# Mutating an antibody Fv against a Bacillaceae tRNA methyltransferase

The starting design is an antibody Fv set against a mostly helical surface of a Bacillaceae tRNA methyltransferase, possibly a single domain of the enzyme. All structures and binding changes here are computed by a model, not measured.

Target: MKLFETIINMKLNRITTSELLSFSRQQGITLSNTEADHIVALLKGKSVNIFEQTERAKLLVQIEKIIGSERAKHIEQLFYSLTGN

Starting design: VH: DVQLQESGPSLVKPSQTLSLTCSVTGDSISSGFWSWIRKFPGNRLEYMGYVVGNGYTVYNPSLKSRISITRDTSKNQYYLDLNSVTTEDTATYYCANIRKDYWGQGTLVTVSA VL: DIVLTQSPATLSVTPGNSVSLSCRASQSFLSVFHWYQQKSHESPRLLIKAASTRASGIPSRFSGSGSGTDFTLSINSVETEDFGMYFCQQLSPGPYTFGGGTKLEIK

This is the structural model for those sequences.
Amino acid sequence: MKLFETIINMKLNRITTSELLSFSRQQGITLSNTEADHIVALLKGKSVNIFEQTERAKLLVQIEKIIGSERAKHIEQLFYSLTGN
Amino acid sequence: DVQLQESGPSLVKPSQTLSLTCSVTGDSISSGFWSWIRKFPGNRLEYMGYVVGNGYTVYNPSLKSRISITRDTSKNQYYLDLNSVTTEDTATYYCANIRKDYWGQGTLVTVSA
Amino acid sequence: DIVLTQSPATLSVTPGNSVSLSCRASQSFLSVFHWYQQKSHESPRLLIKAASTRASGIPSRFSGSGSGTDFTLSINSVETEDFGMYFCQQLSPGPYTFGGGTKLEIK
Repeated sequence: MKLFETIINMKLNRITTSELLSFSRQQGITLSNTEADHIVALLKGKSVNIFEQTERAKLLVQIEKIIGSERAKHIEQLFYSLTGN
Repeated sequence: DVQLQESGPSLVKPSQTLSLTCSVTGDSISSGFWSWIRKFPGNRLEYMGYVVGNGYTVYNPSLKSRISITRDTSKNQYYLDLNSVTTEDTATYYCANIRKDYWGQGTLVTVSA
Repeated sequence: DIVLTQSPATLSVTPGNSVSLSCRASQSFLSVFHWYQQKSHESPRLLIKAASTRASGIPSRFSGSGSGTDFTLSINSVETEDFGMYFCQQLSPGPYTFGGGTKLEIK
């Protein structure tokens, strides 16, 4: 399990705006370039551990401020598919 | 020594619901990812879906209108229901926890009139 | 869904020779890739974790490589017990998927 978590956290730590836009489109979440830039700024280089519940919750609150509650709920569901929590 | 064991009917008629149980011993299903996977006669594997310990489910889109995966943590069991089966659902069904590399031995289910 | 395309569908090899099996993914973001072996009447056996890490107890003749969307399983000096089916698998947000498999058979 730790190998999986390490890889996912590393991918998020190196995330680019174009990657986030492409991924969100595939997940049915429409983001503007500005929204994507702001979300990337929360992740890239920040070494966020999304498998840690407190860090994940803080990240979700910040994402909600950028994209609103509805789209933030969708992101939360995607986190469940990675974390199982 | 974790064991996963599939149980249920070996023969199901077309249009019926296929129902299987996975009994888990040696680990708790209250956390983690608890899956159903099937192998067709041509040796193709299909990941059907999973339930996590809190009850959240993820299903293969090709099955989403027919599949239900549920759990009973007090019995340490989780379940597969696949509705409206056809002969194309004939397969060996495995319960598994992929992230921990736990697999049941598999149970063959034949769908035949 | 992430589609995994394995090639070739069947690979005939004389024991002692080396082979490579291919898996291509339709995308790779937030995906982790595994390789499995499945022999007749057995559950799948994990060979390679995260594209390149051998699972516990797997002989060193098995190796995995690749990144992005292109992955390779290599078997150096195939032994008679290696014949059977080989699958790649991806783990990502949403449903996991398997490739269509490669059958490794005696030439």

Numbering runs sequentially along each chain. Binder residues are marked VH or VL, and unmarked residues belong to the target.

VL Phe29, Leu30, Val32, Ala50, Leu91 and Pro93 cover a hydrophobic patch that includes the target's Leu3, Phe4, Ile7, Ile8, Leu12, Phe23 and Leu82. VH lies along the target stretch from Gln77 to Gly84, where VH Tyr50, Tyr56 and Arg99 hydrogen-bond to the backbone. Each round is compared with the baseline, the best design so far.

## Round 1: VH R99I / VL T53L

VH Arg99 rests on Phe4 and hydrogen-bonds to the backbone of Ser81 and Leu82, while VL Thr53 grazes Leu3. The variant ranks far lower and is dropped. The model cannot place it reliably, so its contacts are unknown. Isoleucine cannot supply arginine's side-chain hydrogen bonds, but either mutation could be responsible.

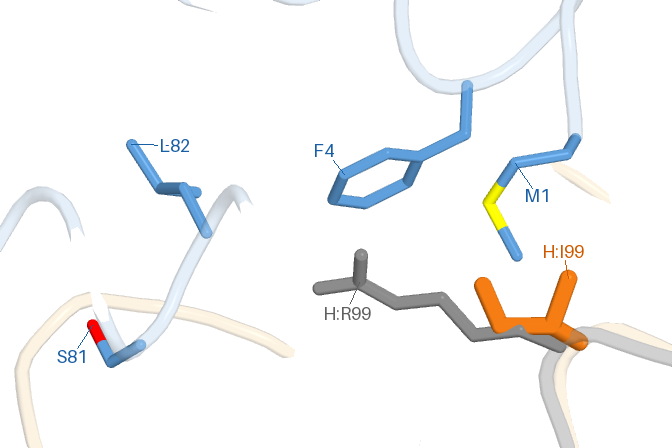
VH R99I, overlaid on the earlier pose, with the old side chain gray, the new one orange, and target Met1, Phe4, Ser81 and Leu82 blue. Dashes in these pictures mark polar contacts in a single prediction; the text goes by what most predictions agree on, which may be fewer bonds.

## Round 2: VH F33H / VL L91E

VH Phe33 lies against Ser81 through Gly84, and VL Leu91 against Phe4. Predicted affinity increases, and both mutations enter the baseline. VH His33 hydrogen-bonds to the Ser81 backbone as VH Arg99 gives up its own bond there, and VH Gly32 gains a backbone bond with Gly84. VL Glu91 still meets Phe4. Exposed backbone may prefer a polar partner, though this round cannot divide the credit.

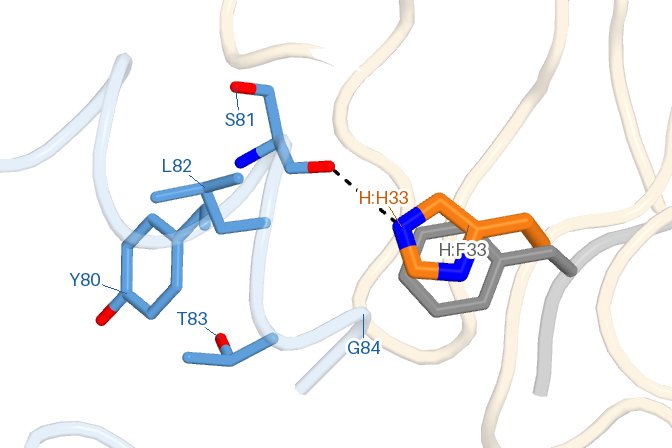
VH F33H beside target residues Tyr80 through Gly84.

## Round 3: VH S31R

VH Ser31 makes only glancing contact with Gly84. The ranking is essentially unchanged, so serine stays. Arginine merely brushes Gly84 and Asn85, probably too loosely to matter.

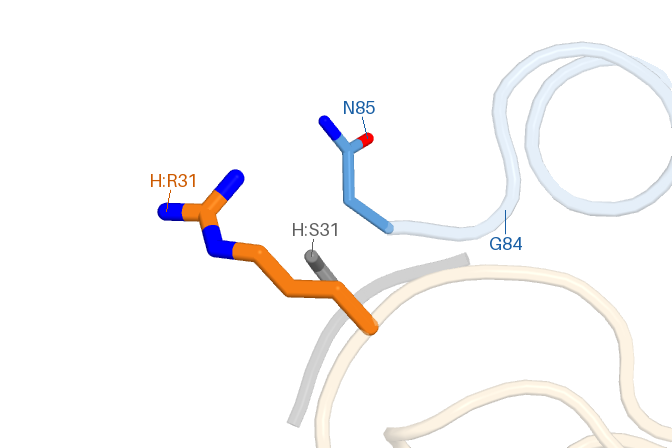
VH S31R with target Gly84 and Asn85.

## Round 4: VH N54L / VL L30Y

VH Asn54 skims Tyr80, while VL Leu30 sits against Ile8 and Leu12. The calculation strongly disfavors the pair, which is discarded. No dependable pose emerges. Tyrosine may be too bulky for this spot on the helix, but the VH mutation cannot be ruled out.

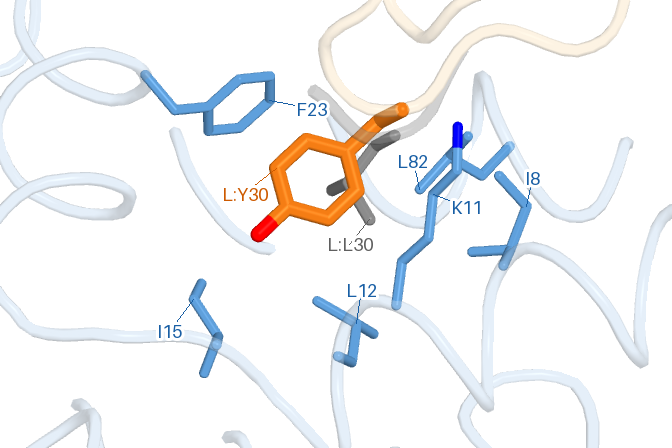
VL L30Y among target Ile8, Lys11, Leu12 and Phe23.

## Round 5: VL S92K

VL Ser92 just reaches Leu82. The mutation is predicted to strengthen binding and is kept. Lysine's own contact with Leu82 is equally faint, but VL Gly94 now makes a backbone hydrogen bond to Ser81. Lys11 also trades a bond with VL Ser28 for packing against VL Leu30. The benefit may therefore be indirect, through how the loops settle.

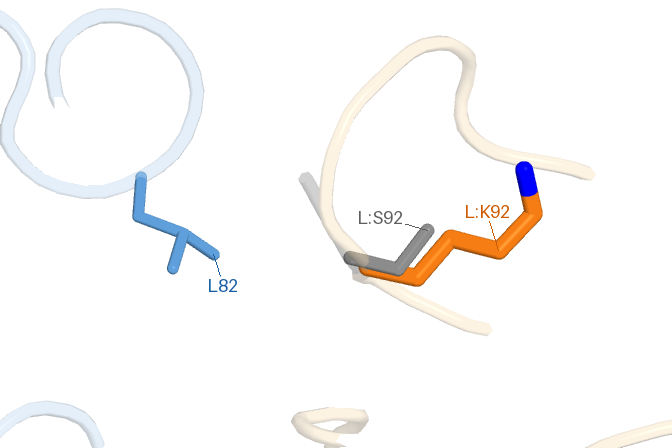
VL S92K near target Leu82.

## Round 6: VL Q27T/G94N

In this baseline VL Gln27 only grazes Gln26, and the VL Gly94 backbone bonds to Ser81. The pair ranks lower and is set aside. VL Thr27 remains marginal, while VL Asn94 hydrogen-bonds to the target's Gln27 instead of Ser81. That may be a poor exchange, although neither mutation is tested alone.

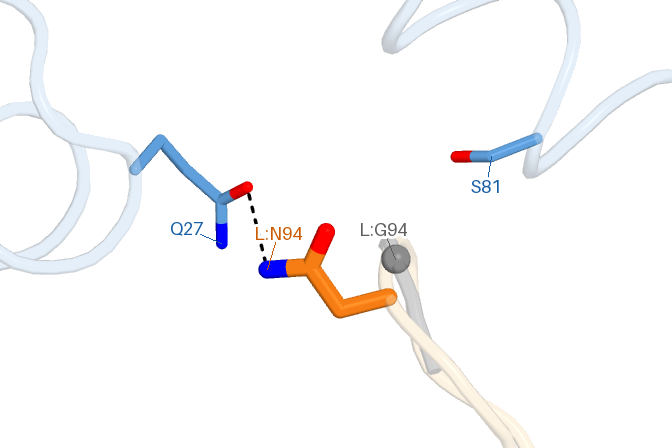
VL G94N with target Gln27 and Ser81.

## Round 7: VL G94P

VL Gly94, with its backbone bond to Ser81, now changes by itself. Predicted affinity decreases sharply, and glycine stays. Proline presses against Ser81 without the hydrogen bond, and new bonds from VL Ser28 and Ser31 to the target's Lys11 do not compensate. Since asparagine also loses the Ser81 bond, the loop probably needs glycine's small size or flexibility to form it.

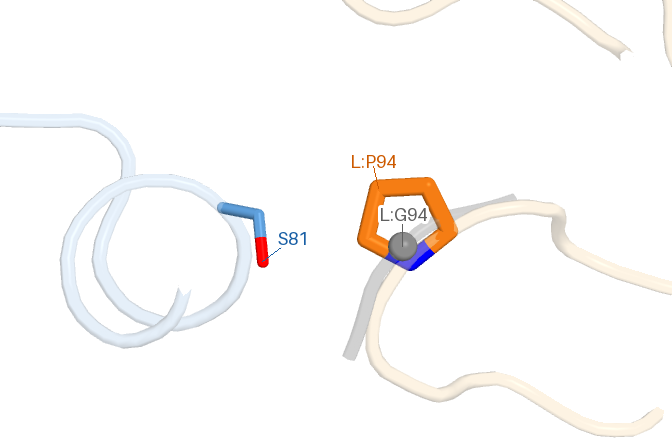
VL G94P next to target Ser81.

## Round 8: VL S28N/P93R

VL Ser28 has no lasting target contact, whereas VL Pro93 nestles among Phe23, Leu78 and Leu82. This variant falls far below the baseline and is rejected. Its placement is too uncertain to read contacts from. A long, charged arginine in a hydrophobic site is a plausible cause, but it is not isolated here.

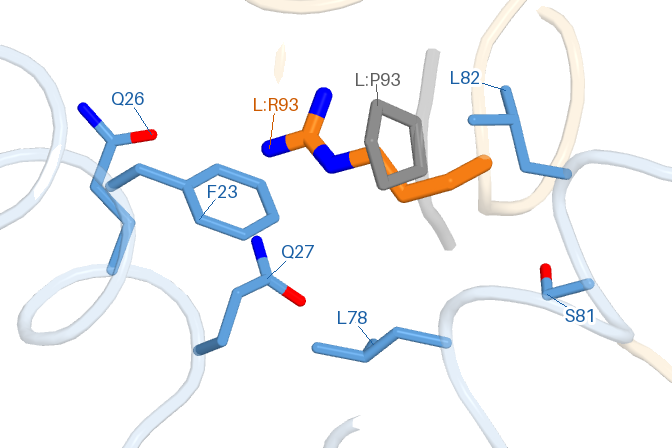
VL P93R amid target Phe23, Gln26, Gln27, Leu78 and Leu82.

## Round 9: VL S31A/A50V

VL Ser31 lightly touches Ile8 and Lys11, and VL Ala50 rests on Leu3. Together the mutations are predicted to weaken binding, so neither is kept. VL Ala31 only skims Lys11. VL Val50 reaches Ile7 as well as Leu3, but VL Val32 loses Ile7, suggesting that the added bulk displaces a neighbor.

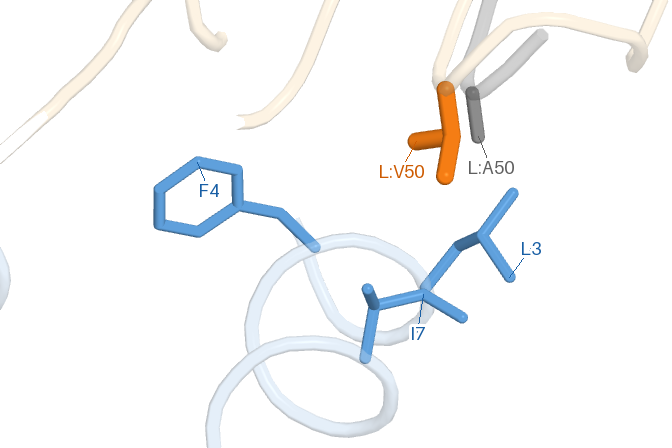
VL A50V with target Leu3, Phe4 and Ile7.

## Round 10: VH Y56N / VL P93F

VH Tyr56 lies against Gln77 and Ser81, and VL Pro93 against Phe23, Leu78 and Leu82. A large drop in predicted affinity leaves the baseline in place. VH Asn56 manages only a faint contact with Tyr80. VL Phe93 keeps proline's partners, yet adjacent VL Gly94 loses its Ser81 bond. Lost aromatic packing, an altered loop shape or both could explain the drop.

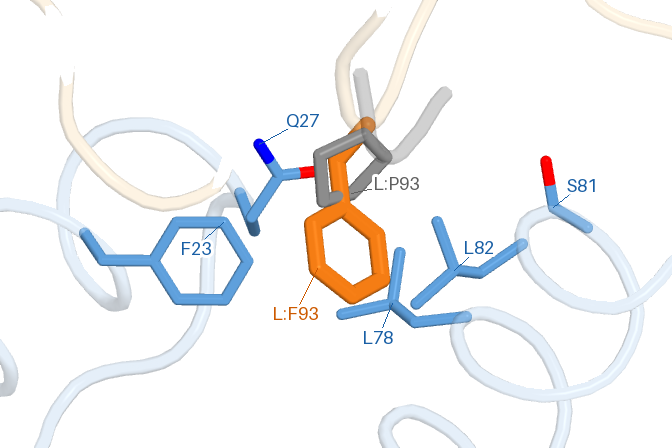
VL P93F beside target Phe23, Leu78, Ser81 and Leu82.

## Round 11: VH R99T

VH Arg99 now contacts Met1 and Phe4 and bonds to the Leu82 backbone. Threonine is disfavored by the calculation and is not retained. It makes no steady contact, and gains elsewhere at Gly84 and Asn85 fail to offset the loss. Arginine's reach and hydrogen-bonding tip appear to matter, which also fits round 1.

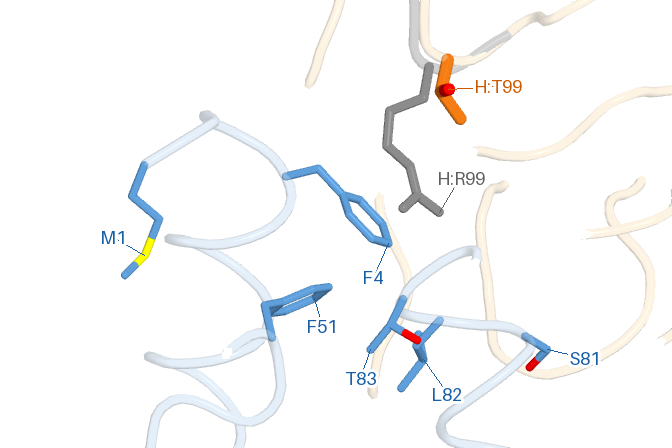
VH R99T with target Met1, Phe4, Phe51 and Leu82.

## Round 12: VH R99L / VL A50I

VH Arg99 spans Met1, Phe4 and the Leu82 backbone, while VL Ala50 meets Leu3. The combination ranks far lower and is dropped. VH Leu99 fails to engage the target. VL Ile50 covers Leu3, Phe4 and Ile7, but VL Val32 loses Ile7 and Ile8. The lost reach of round 11 and the suspected crowding of round 9 may both be at work.

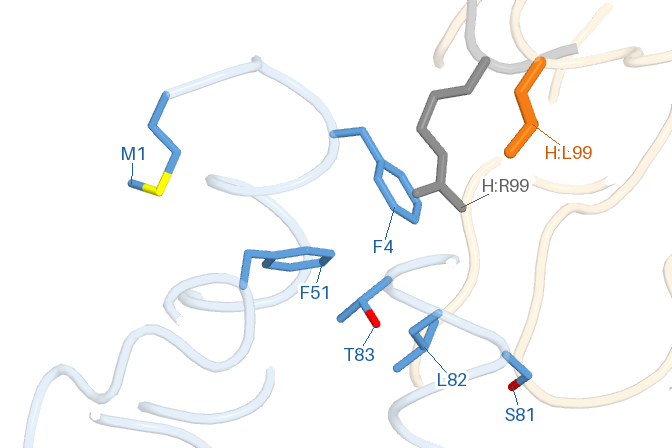
VH R99L with target Met1, Phe4, Phe51 and Leu82.

## Round 13: VH H33F

VH His33, which bonds to the Ser81 backbone, reverts to phenylalanine. Predicted affinity decreases, so histidine stays. Phenylalanine regains its packing along Ser81 through Gly84 but cannot make the bond. This isolates part of round 2 and suggests that a well-placed hydrogen bond outweighs broader nonpolar contact here.

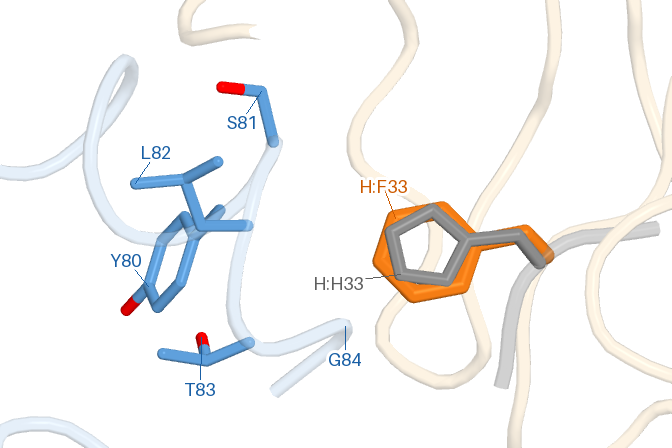
VH H33F beside target residues Tyr80 through Gly84.

## Round 14: VH S30A

VH Ser30 brushes Asn85 at the end of the target chain. The calculation shows no real preference, and the baseline stands. Alanine has no persistent contact, consistent with a peripheral position that contributes little.

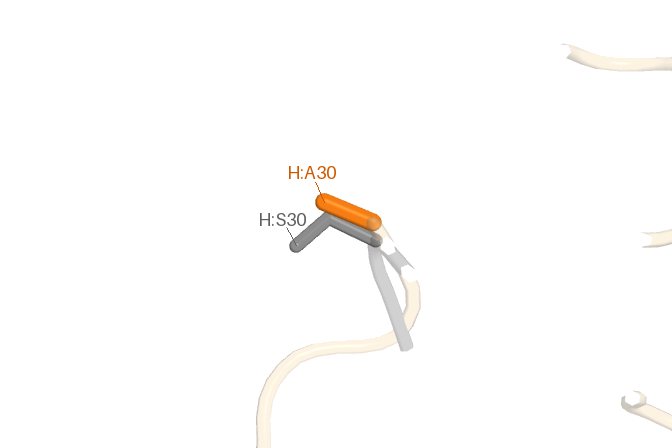
VH S30A, with no target residue near enough to draw.

## Round 15: VL E91L/K92S

VL Glu91 rests on Phe4 and VL Lys92 grazes Leu82, and both return to their starting identities. The reversion ranks lower and is not adopted. VL Leu91 still meets Phe4, VL Ser92 has no stable contact, and VH Tyr50 loses its bond to the Ser81 backbone. Undoing round 5 might suffice to explain this, so the value of VL Glu91 remains unresolved.

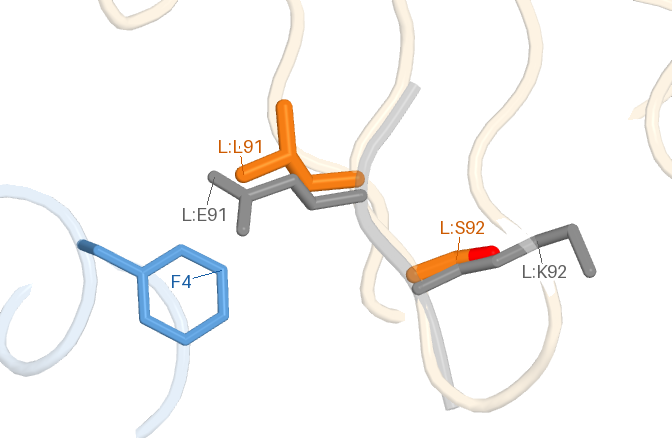
VL E91L/K92S near target Phe4.

## Round 16: VH V58Y/K100D

VH Val58 scarcely reaches Ser81, and VH Lys100 leans on Met1. The pair is favored by the calculation and joins the baseline. VH Tyr58 packs against Ser81 and hydrogen-bonds to the backbone of Gln77 and Ser81, while VH Asp100 forms a salt bridge with Lys2. Nearby, VH Gly53 gains a backbone bond with Gly84, and VH Asn54 settles onto Tyr80. Longer polar reach and a complementary charge are both plausible benefits, but their shares are unknown.

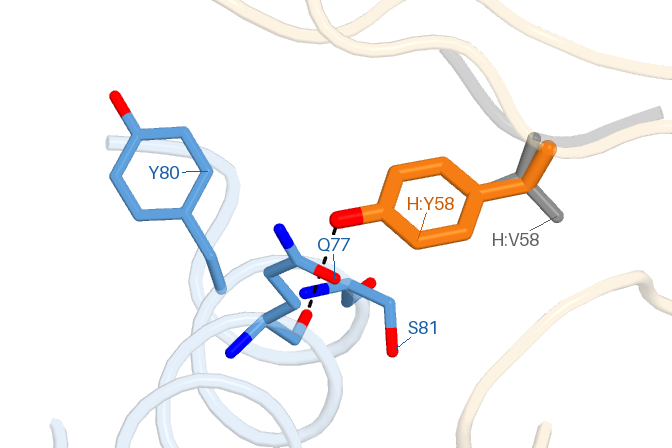
VH V58Y with target Gln77, Tyr80 and Ser81.

## Round 17: VL L30I

VL Leu30 sits against Lys11 and Leu12. Its isomer is predicted to weaken binding, so leucine remains. Isoleucine contacts Ile8, Leu12 and Phe23, and VL Ser31 gains a backbone bond to Lys11. These contacts do not explain the loss, though branching nearer the backbone may fit the loop less well.

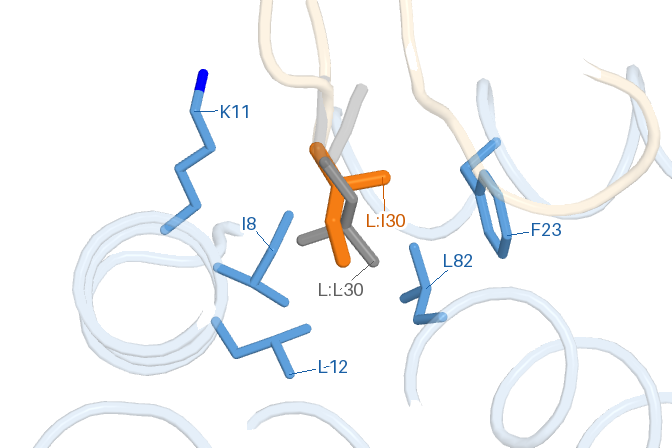
VL L30I among target Ile8, Lys11, Leu12 and Phe23.

## The resulting design

The best design carries VH F33H/V58Y/K100D and VL L91E/S92K, from rounds 2, 5 and 16. It ranks far higher than the start, and its interface is predicted with confidence.

Final design: VH: DVQLQESGPSLVKPSQTLSLTCSVTGDSISSGHWSWIRKFPGNRLEYMGYVVGNGYTYYNPSLKSRISITRDTSKNQYYLDLNSVTTEDTATYYCANIRDDYWGQGTLVTVSA VL: DIVLTQSPATLSVTPGNSVSLSCRASQSFLSVFHWYQQKSHESPRLLIKAASTRASGIPSRFSGSGSGTDFTLSINSVETEDFGMYFCQQEKPGPYTFGGGTKLEIK

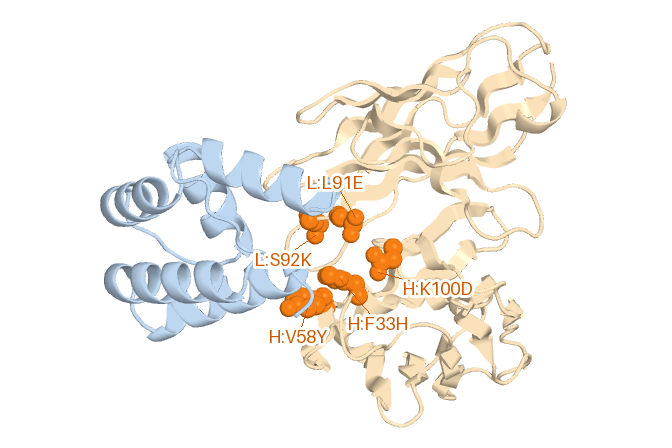
The final complex, with the target pale blue, the binder pale orange and the side chains that differ from the start as orange spheres.

## What this target wants from a binder

Along the target backbone from Gln77 to Gly84, the predictions favor hydrogen-bonding partners. VH His33 and the long VH Arg99 have support from single mutations, as does flexible VL Gly94. VH Tyr58 fits the same pattern and is favored together with VH Asp100, an acid facing Lys2. VH Tyr56 adds aromatic packing against Gln77 and Tyr80.

On the hydrophobic patch, the favored designs keep modest nonpolar side chains: VL Leu30, Val32, Ala50 and Pro93, alongside the untested VL Phe29. VL Lys92 seems to help indirectly, and VL Glu91 is at least tolerated against Phe4.

The predictions argue against shortening VH Arg99 or replacing VL Gly94 or VL Leu30. Paired mutations also caution against more bulk at VL positions 50 and 93, while the changes tried at VH positions 30 and 31 offer nothing. Added nonpolar contact tends to be disfavored when it costs a backbone hydrogen bond or a neighbor's packing.